Reading a nanobody interface with ER membrane protein complex subunit 2

The target is ER membrane protein complex subunit 2 from a flowering plant of the Pentapetalae, possibly just one domain of it. The site spans several helices and their adjoining loops, and the binder is a nanobody (VHH).

Target sequence: MAKAQGNVSVAIESLDKYLEIFMADNDAWRELAEIYVSLQMYKPAAFCYEELILSQPMIPLYHLAYADIKESKK

Starting nanobody: QVQLVESGGGLVQAGGTLKLSCAASGSISDIDSLAWYRQAPGKQRELVASINDVDRTLYADSVKGRFTISKDNAENTLYLRMNSLKPEDTAVYYCKAYRFIRRRLYAYWGQGTQVTVSS

Predicted structure:
């Protein structure tokens, strides 16, 4: 994958286009969120976790990740 | 809608120093991250360094301690100061901006500036 080869820019573009079509694929949202966090891009990372929380509100890890991201933006 | 123009590349001997600049213009109000990438001949483009909107920085392991990313918000300019240059740093260096606005991510690339490090 482009992420495994260090080319995270291509990974972001591919996932963004994929999610325009497959908006309910939570694994793809999680992968994109993790890439954004790794690049310290906290605004778009938070958006990904908001989508994950809306889709699966009973998963505590998403709420914890979201809270950590909000603290990091400070 | 965001234009990025790199400058400061050139030929330098190993051990030398260069400072790259990237002037940003256009719709720049919501830039979330600025970064330098590089692409050596025959290799994939790789992240060199990035700086986010709260000035947190990230460096590739290969450049830590030698390169410094910084920005001047008043001049809307991103910098990369490269010390202790090695022939393996030879590449085209690209400026990249991510702009996140109204729940959409937009990416912009500069045209690149050549850095050549001779032994």

All structures and outcomes here are computed by a predictive model, not measured. Numbering is sequential along each chain and follows no antibody scheme. Substitutions are always in the binder, and each mutant is compared with the reference, the best design up to that point, beginning with the starting nanobody.

If the binder carried L58→Y, would its predicted binding get stronger? In CDR2, L58 rests against target L39 and Q40.

Prediction: No, it would weaken, and the model cannot place the mutant confidently. A bulkier, rigid ring may not fit where leucine sits.

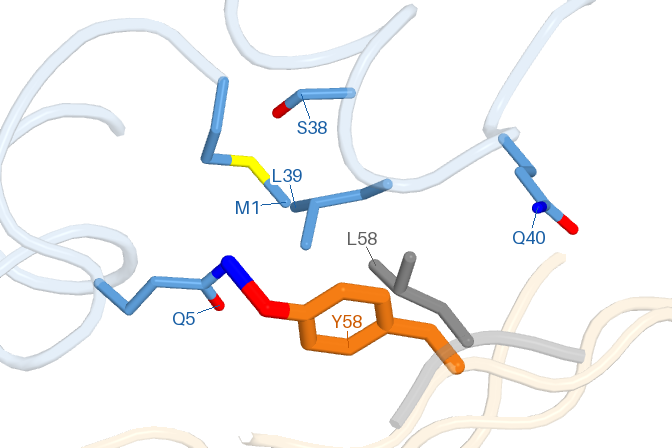
L58→Y near target S38, L39 and Q40, with the old side chain gray, the new one orange and target residues blue. The close-ups each come from a single predicted structure, whose polar contacts are dashed; the discussion ignores those that don't recur across predictions.

Should I prioritize S33→M + R56→Q + L58→T + R103→I? S33 in CDR1 touches target M41, R56 in CDR2 lies against target S72 and hydrogen-bonds to its backbone, L58 meets target L39 and Q40, and R103 in CDR3 meets target F47.

Prediction: No, expected binding falls. Without a reliable model of the complex, the loss cannot be assigned to any one substitution.

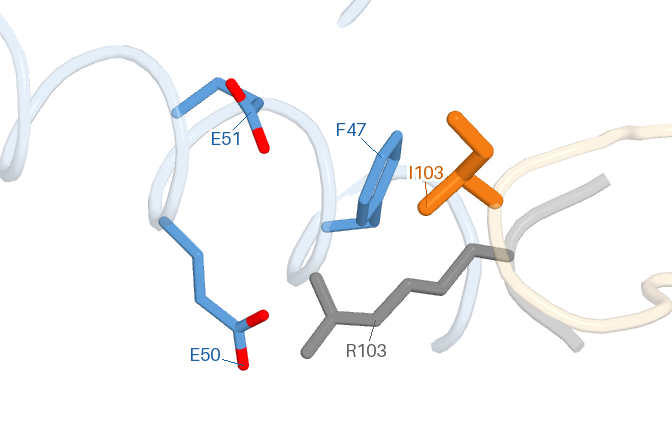
R103→I overlaid on the reference pose, near target F47, E50 and E51.

What would you expect from R56→Q alone, replacing the arginine that bonds to the backbone of target S72?

Prediction: Expect stronger binding. Q56 only brushes target Q40, Y42 and S72. Elsewhere, binder D32 gains a salt bridge to target K43 and binder R45 a backbone hydrogen bond to target N7, while binder K96 loses its bond to target S9. Removing a positive charge near the target's lysine-rich end may help. This mutant becomes the reference.

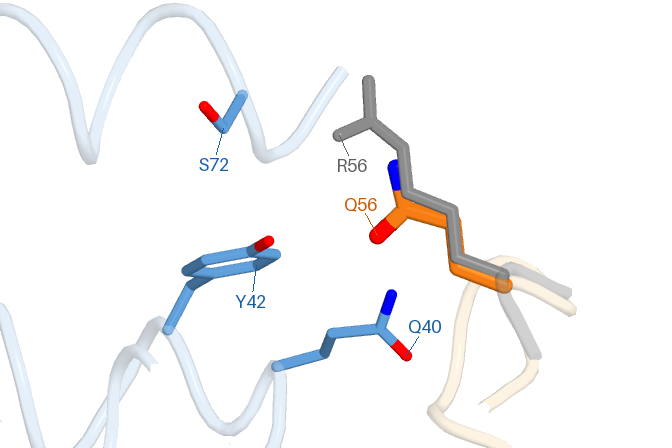
R56→Q beside target Q40, Y42 and S72.

Is S33→A + Q56→R + Y98→R + F100→L a stronger predicted binder than the reference? S33 touches target M41, and Q56 skims the surface around target S72. In CDR3, Y98 lies against target I12 and M41 and hydrogen-bonds to E13, while F100 covers target K43, P44 and F47.

Prediction: No, far weaker, with no dependable placement. Losing two aromatic rings is a plausible cause, though the mutant also restores the less favored R56.

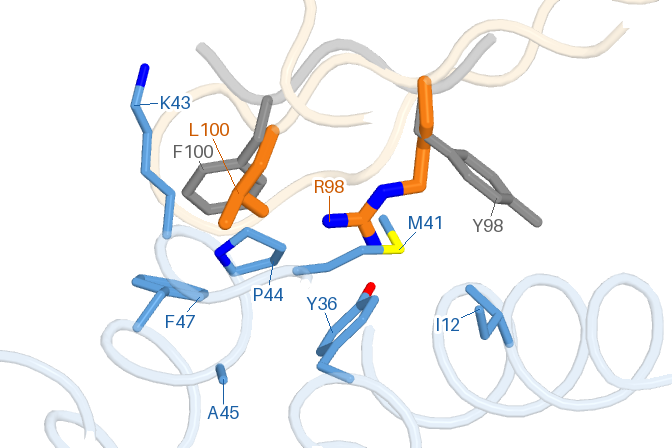
Y98→R and F100→L overlaid on the reference pose, near target I12, M41, K43, P44 and F47.

Is L58→Y + Y98→L harmful or helpful to the complex? L58 contacts target L39 and Q40, and Y98 contacts target I12, E13 and M41.

Prediction: Very harmful, and the binder's position becomes uncertain. L58→Y is already unfavorable alone, and leucine at 98 may add to the cost by lacking tyrosine's reach and hydroxyl.

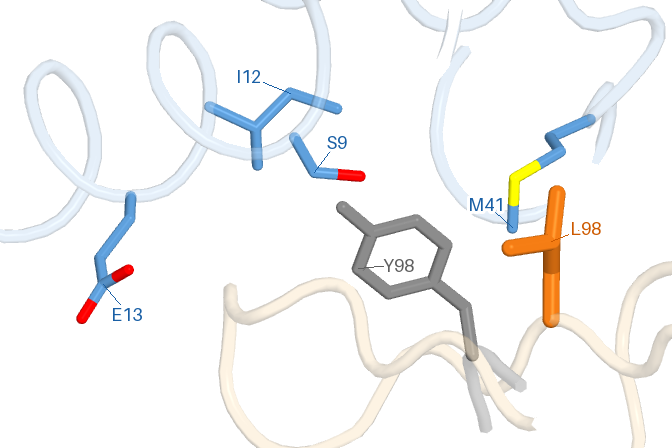
Y98→L near target S9, I12, E13 and M41.

Would D32→W + L58→I + Y98→S + F100→G disrupt binding in the model? D32 in CDR1 pairs with target K43, L58 lies by target L39, and Y98 and F100 cover target I12, M41, P44 and F47 between them.

Prediction: Yes, severely, and no trustworthy pose emerges. Serine and glycine remove much of CDR3's nonpolar surface, a likely contributor among the four changes.

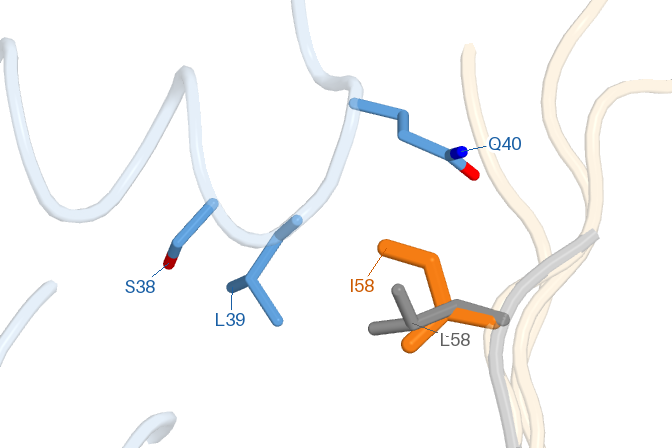
L58→I overlaid on the reference pose, beside target S38, L39 and Q40.

If the binder carried D32→I + S33→F + F100→W + R103→H, would its predicted binding get stronger? D32 forms a salt bridge with target K43, S33 touches target M41, and F100 covers target K43, P44 and F47. R103 meets target F47 and pairs with E51.

Prediction: Yes, it would get stronger. I32 now contacts target P44, F33 reaches target L39 as well as M41, W100 keeps its predecessor's partners, and H103 stays against target F47. Both salt bridges go, as does binder R45's bond to target N7. Broader nonpolar contact probably outweighs those losses, though no single substitution can be credited. All four carry forward into the reference.

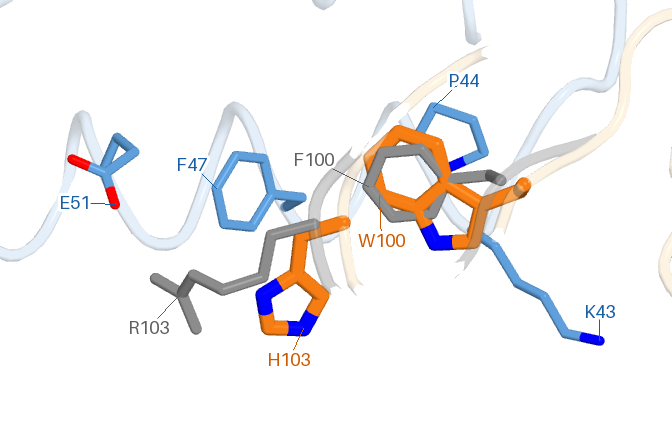
F100→W and R103→H with target K43, P44, F47 and E51.

Should I prioritize D53→K + T57→V + L58→R + H103→S? In CDR2, D53 forms a salt bridge with target K43, T57 grazes target Q40, and L58 meets target L39 and Q40. H103 touches target F47.

Prediction: No, expected binding falls sharply, and the model settles on no clear arrangement. Lysine at 53 would face another lysine, so repulsion is one candidate explanation.

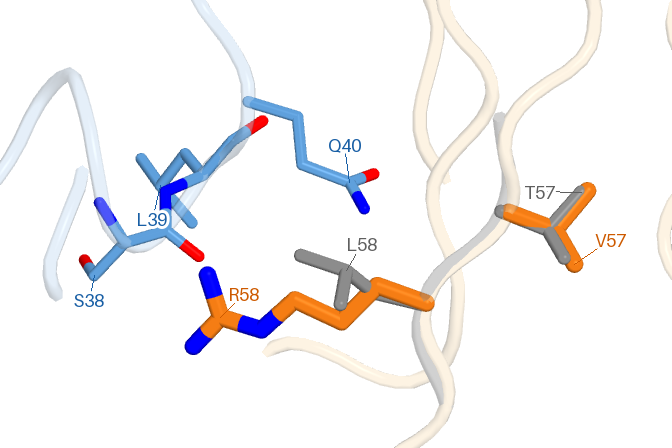
L58→R and T57→V overlaid on the reference pose, near target S38, L39 and Q40.

What would you expect from W100→Q, replacing the ring that spans target K43, P44 and F47?

Prediction: Expect much weaker binding. Of those partners, Q100 keeps only P44. Binder Y37 and K96 gain hydrogen bonds to target S9, while binder K96 and Y98 lose their links to target E13. A smaller, polar side chain probably cannot cover this largely nonpolar patch.

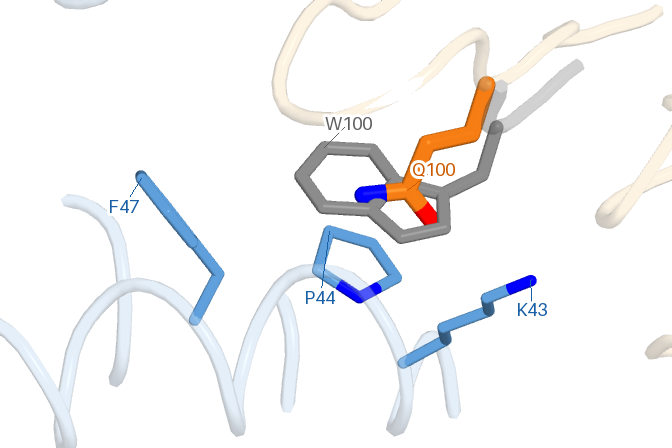
W100→Q with target K43, P44 and F47.

Is D53→Y + L58→Y + Y98→K + L105→V a stronger predicted binder than the reference? D53 pairs with target K43, L58 meets target L39 and Q40, Y98 meets target I12, E13 and M41, and L105 in CDR3 touches target Y36 and M41.

Prediction: No, far weaker, with no convincing docked position. The mutant removes a salt bridge and alters three nonpolar contacts, and their costs cannot be separated.

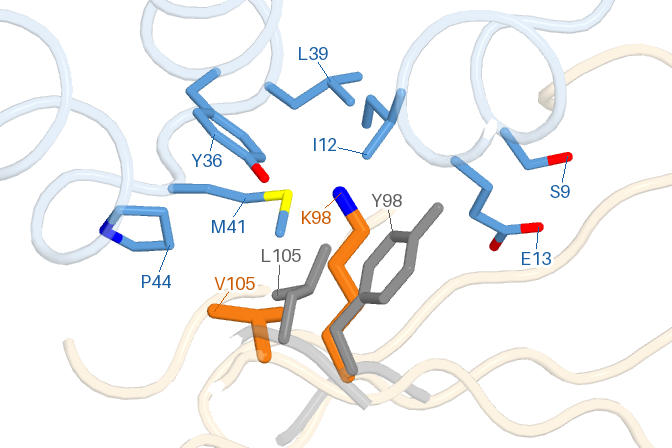
Y98→K and L105→V overlaid on the reference pose, near target I12, E13, Y36 and M41.

Is N52→R + L105→Y harmful or helpful to the complex? N52 in CDR2 hydrogen-bonds to the backbone of target Q40, and L105 sits against target Y36 and M41.

Prediction: Very harmful, leaving the pose in doubt. Both replacements are larger, so either could crowd the region around target Q40 and M41.

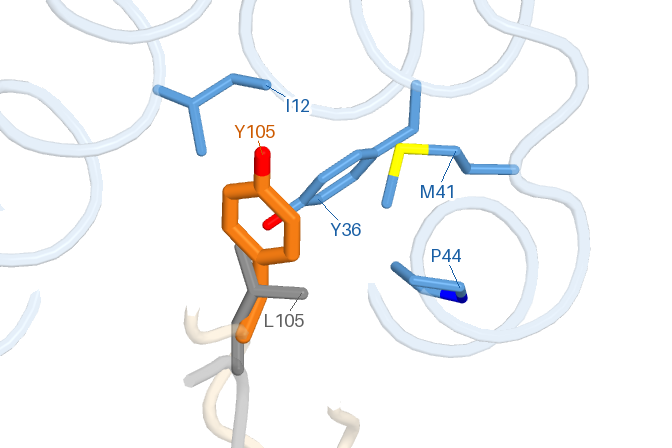
L105→Y near target I12, Y36, M41 and P44.

Would Y98→S disrupt binding in the model? The tyrosine lies against target I12 and M41 and hydrogen-bonds to E13.

Prediction: Yes, binding weakens. S98 makes only glancing contact with target M41, and binder K96 trades its salt bridge with target E13 for a hydrogen bond to S9. Serine keeps a hydroxyl but is probably too short to fill the ring's space.

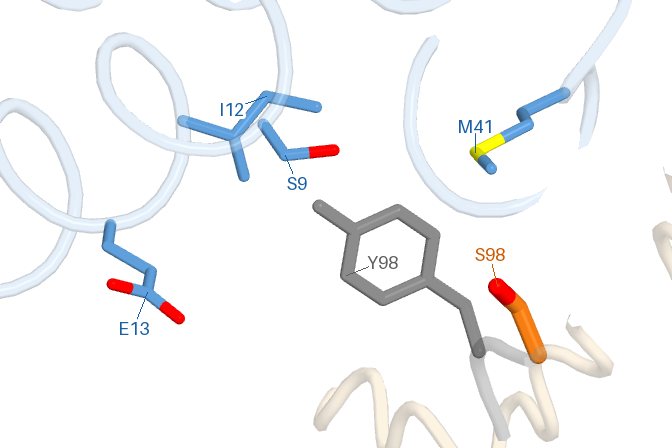
Y98→S with target S9, I12, E13 and M41.

If the binder carried V54→Y + K96→H, would its predicted binding get stronger? V54 in CDR2 touches target K73, and K96 in CDR3 forms a salt bridge with target E13.

Prediction: Yes, it would get stronger. Y54 still contacts target K73, H96 has no lasting target partner, and binder Y98 loses its bond to target E13. A ring may cover the lysine's hydrocarbon stem better than valine, but the contacts do not clearly explain the gain. The pair joins the reference.

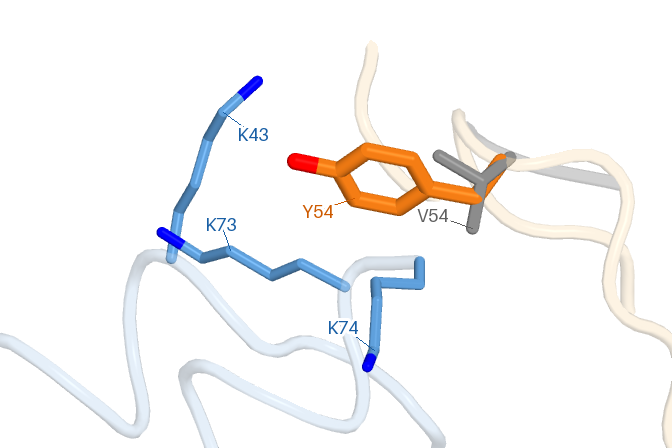
V54→Y near target K43, K73 and K74.

Should I prioritize L105→I, changing the leucine that touches target Y36 and M41?

Prediction: No particular reason; expected binding is about the same. I105 keeps target Y36 but loses M41, suggesting some tolerance for a nonpolar side chain of equal size. The reference retains leucine.

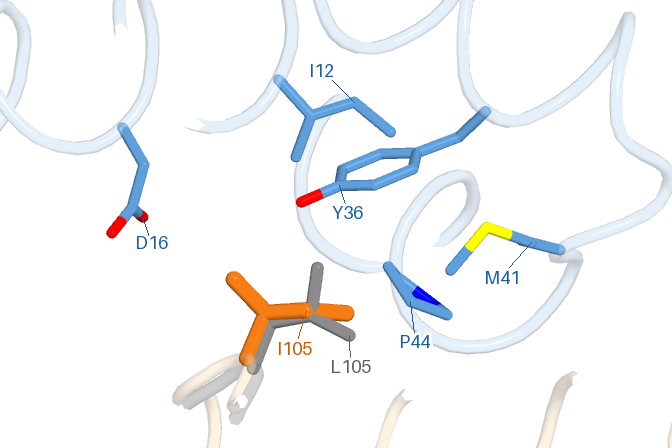
L105→I near target Y36, M41 and P44.

What would you expect from F33→Y, adding a hydroxyl to the ring that meets target L39 and M41?

Prediction: Expect weaker binding. Y33 keeps target M41 but loses L39. The hydroxyl may sit poorly in these nonpolar surroundings and shift the ring.

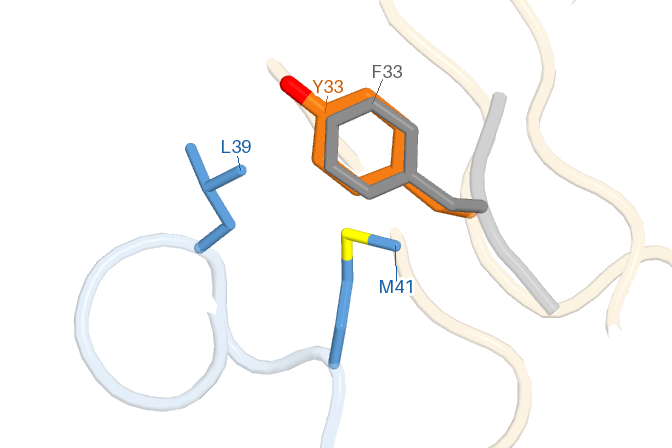
F33→Y beside target L39 and M41.

Is N52→H + Y54→E + T57→H + W100→Y a stronger predicted binder than the reference? N52 bonds to the backbone of target Q40, Y54 meets target K73, T57 brushes target Q40, and W100 spans target K43, P44 and F47.

Prediction: No, far weaker, and the complex is not modelled reliably. With three CDR2 changes alongside it, the effect of tyrosine at 100 remains unknown.

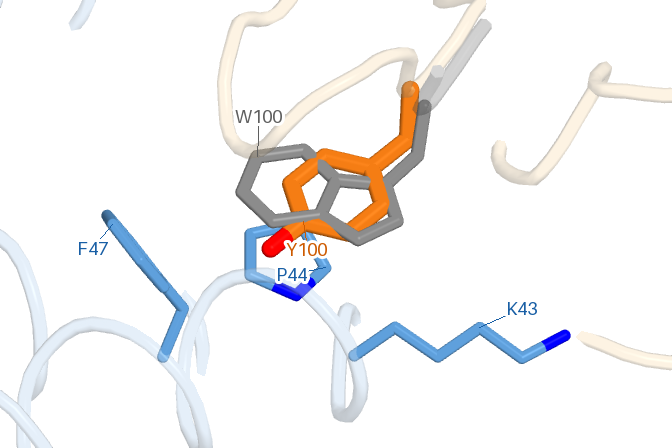
W100→Y overlaid on the reference pose, with target K43, P44 and F47.

Is W100→R harmful or helpful to the complex? The tryptophan covers target K43, P44 and F47.

Prediction: Very harmful. R100 reaches target K43 and P44 but not F47, and binder L105 shifts from target M41 to P44. Glutamine also loses F47, which suggests that aromatic coverage matters here. A positive charge beside target K43 may add a penalty.

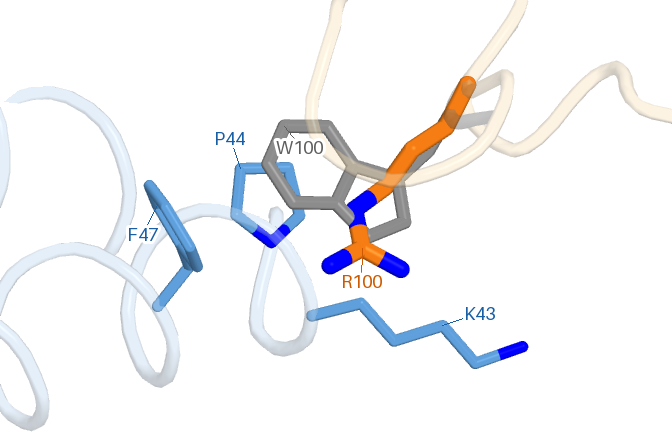
W100→R with target K43, P44 and F47.

Would Q56→G disrupt binding in the model? In the current reference, Q56 hydrogen-bonds to the backbone of target S72.

Prediction: No, binding looks undisturbed. G56 loses that bond and only skims target Q40. The earlier gain at this position therefore probably owes more to removing arginine than to adding glutamine. The reference keeps Q56.

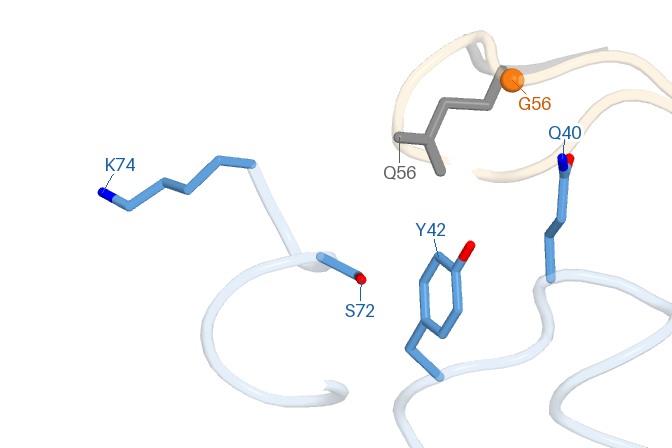
Q56→G near target Q40, Y42, S72 and K74.

If the binder carried I32→V + D53→E + Y54→R + L58→Y, would its predicted binding get stronger? Their present target partners are P44 for I32, K43 for D53, K73 for Y54, and L39 and Q40 for L58.

Prediction: No, it would weaken. R54 hydrogen-bonds to the backbone of target K73 and K74, and binder L47 gains a backbone bond to target G6. However, V32, E53 and Y58 make only faint contacts, and the salt bridge to target K43 is gone. The new bonds apparently do not compensate for the looser fit.

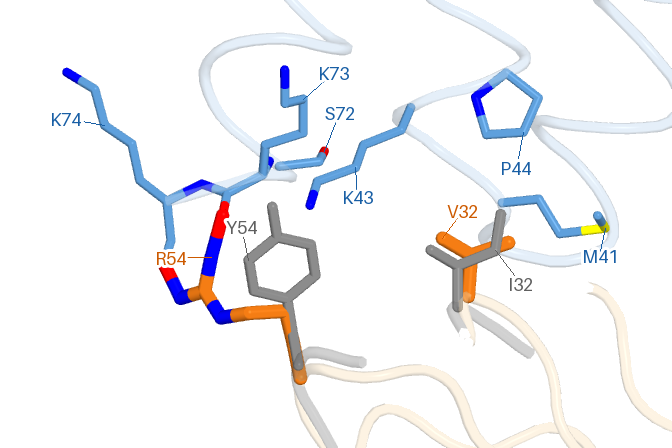
Y54→R and I32→V near target K43, P44, K73 and K74.

The best design overall carries D32→I + S33→F + V54→Y + R56→Q + K96→H + F100→W + R103→H. Its interface is modelled confidently, and its predicted binding is far better than that of the starting nanobody.

Final nanobody: QVQLVESGGGLVQAGGTLKLSCAASGSISDIIFLAWYRQAPGKQRELVASINDYDQTLYADSVKGRFTISKDNAENTLYLRMNSLKPEDTAVYYCHAYRWIRHRLYAYWGQGTQVTVSS

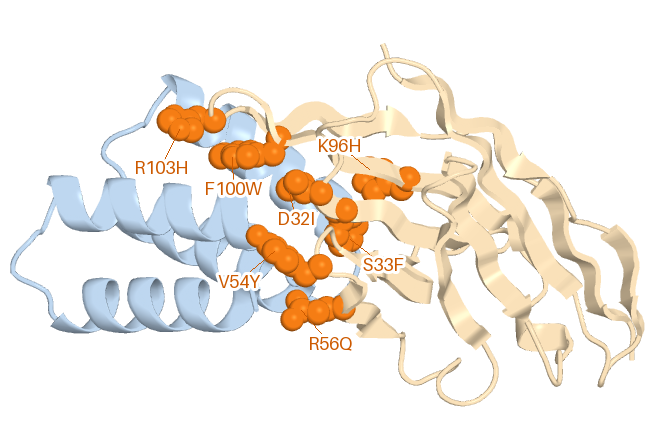
The final complex, with the target pale blue, the binder pale orange and side chains that differ from the start as orange spheres.

The predictions favor a binder that covers this target's nonpolar surface with well-fitted side chains. The clearest preferences are tryptophan at 100 over target K43, P44 and F47, tyrosine at 98 against target I12 and M41, phenylalanine at 33 against target L39 and M41, and leucine at 58 beside target L39 and Q40. Position 105 accepts leucine or isoleucine against target Y36, and position 56 accepts glutamine or glycine.

Around that core, the favored design places I32 on target P44, Y54 on target K73 and H103 on target F47. It also keeps N52 bonded to the backbone of target Q40 and D53 paired with target K43. These positions change only in combinations, so their individual value is less certain. The predictions argue against glutamine or arginine at 100, serine at 98, tyrosine at 33 or 58, and arginine at 56, and they suggest that peripheral salt bridges can be given up when the nonpolar core is well covered.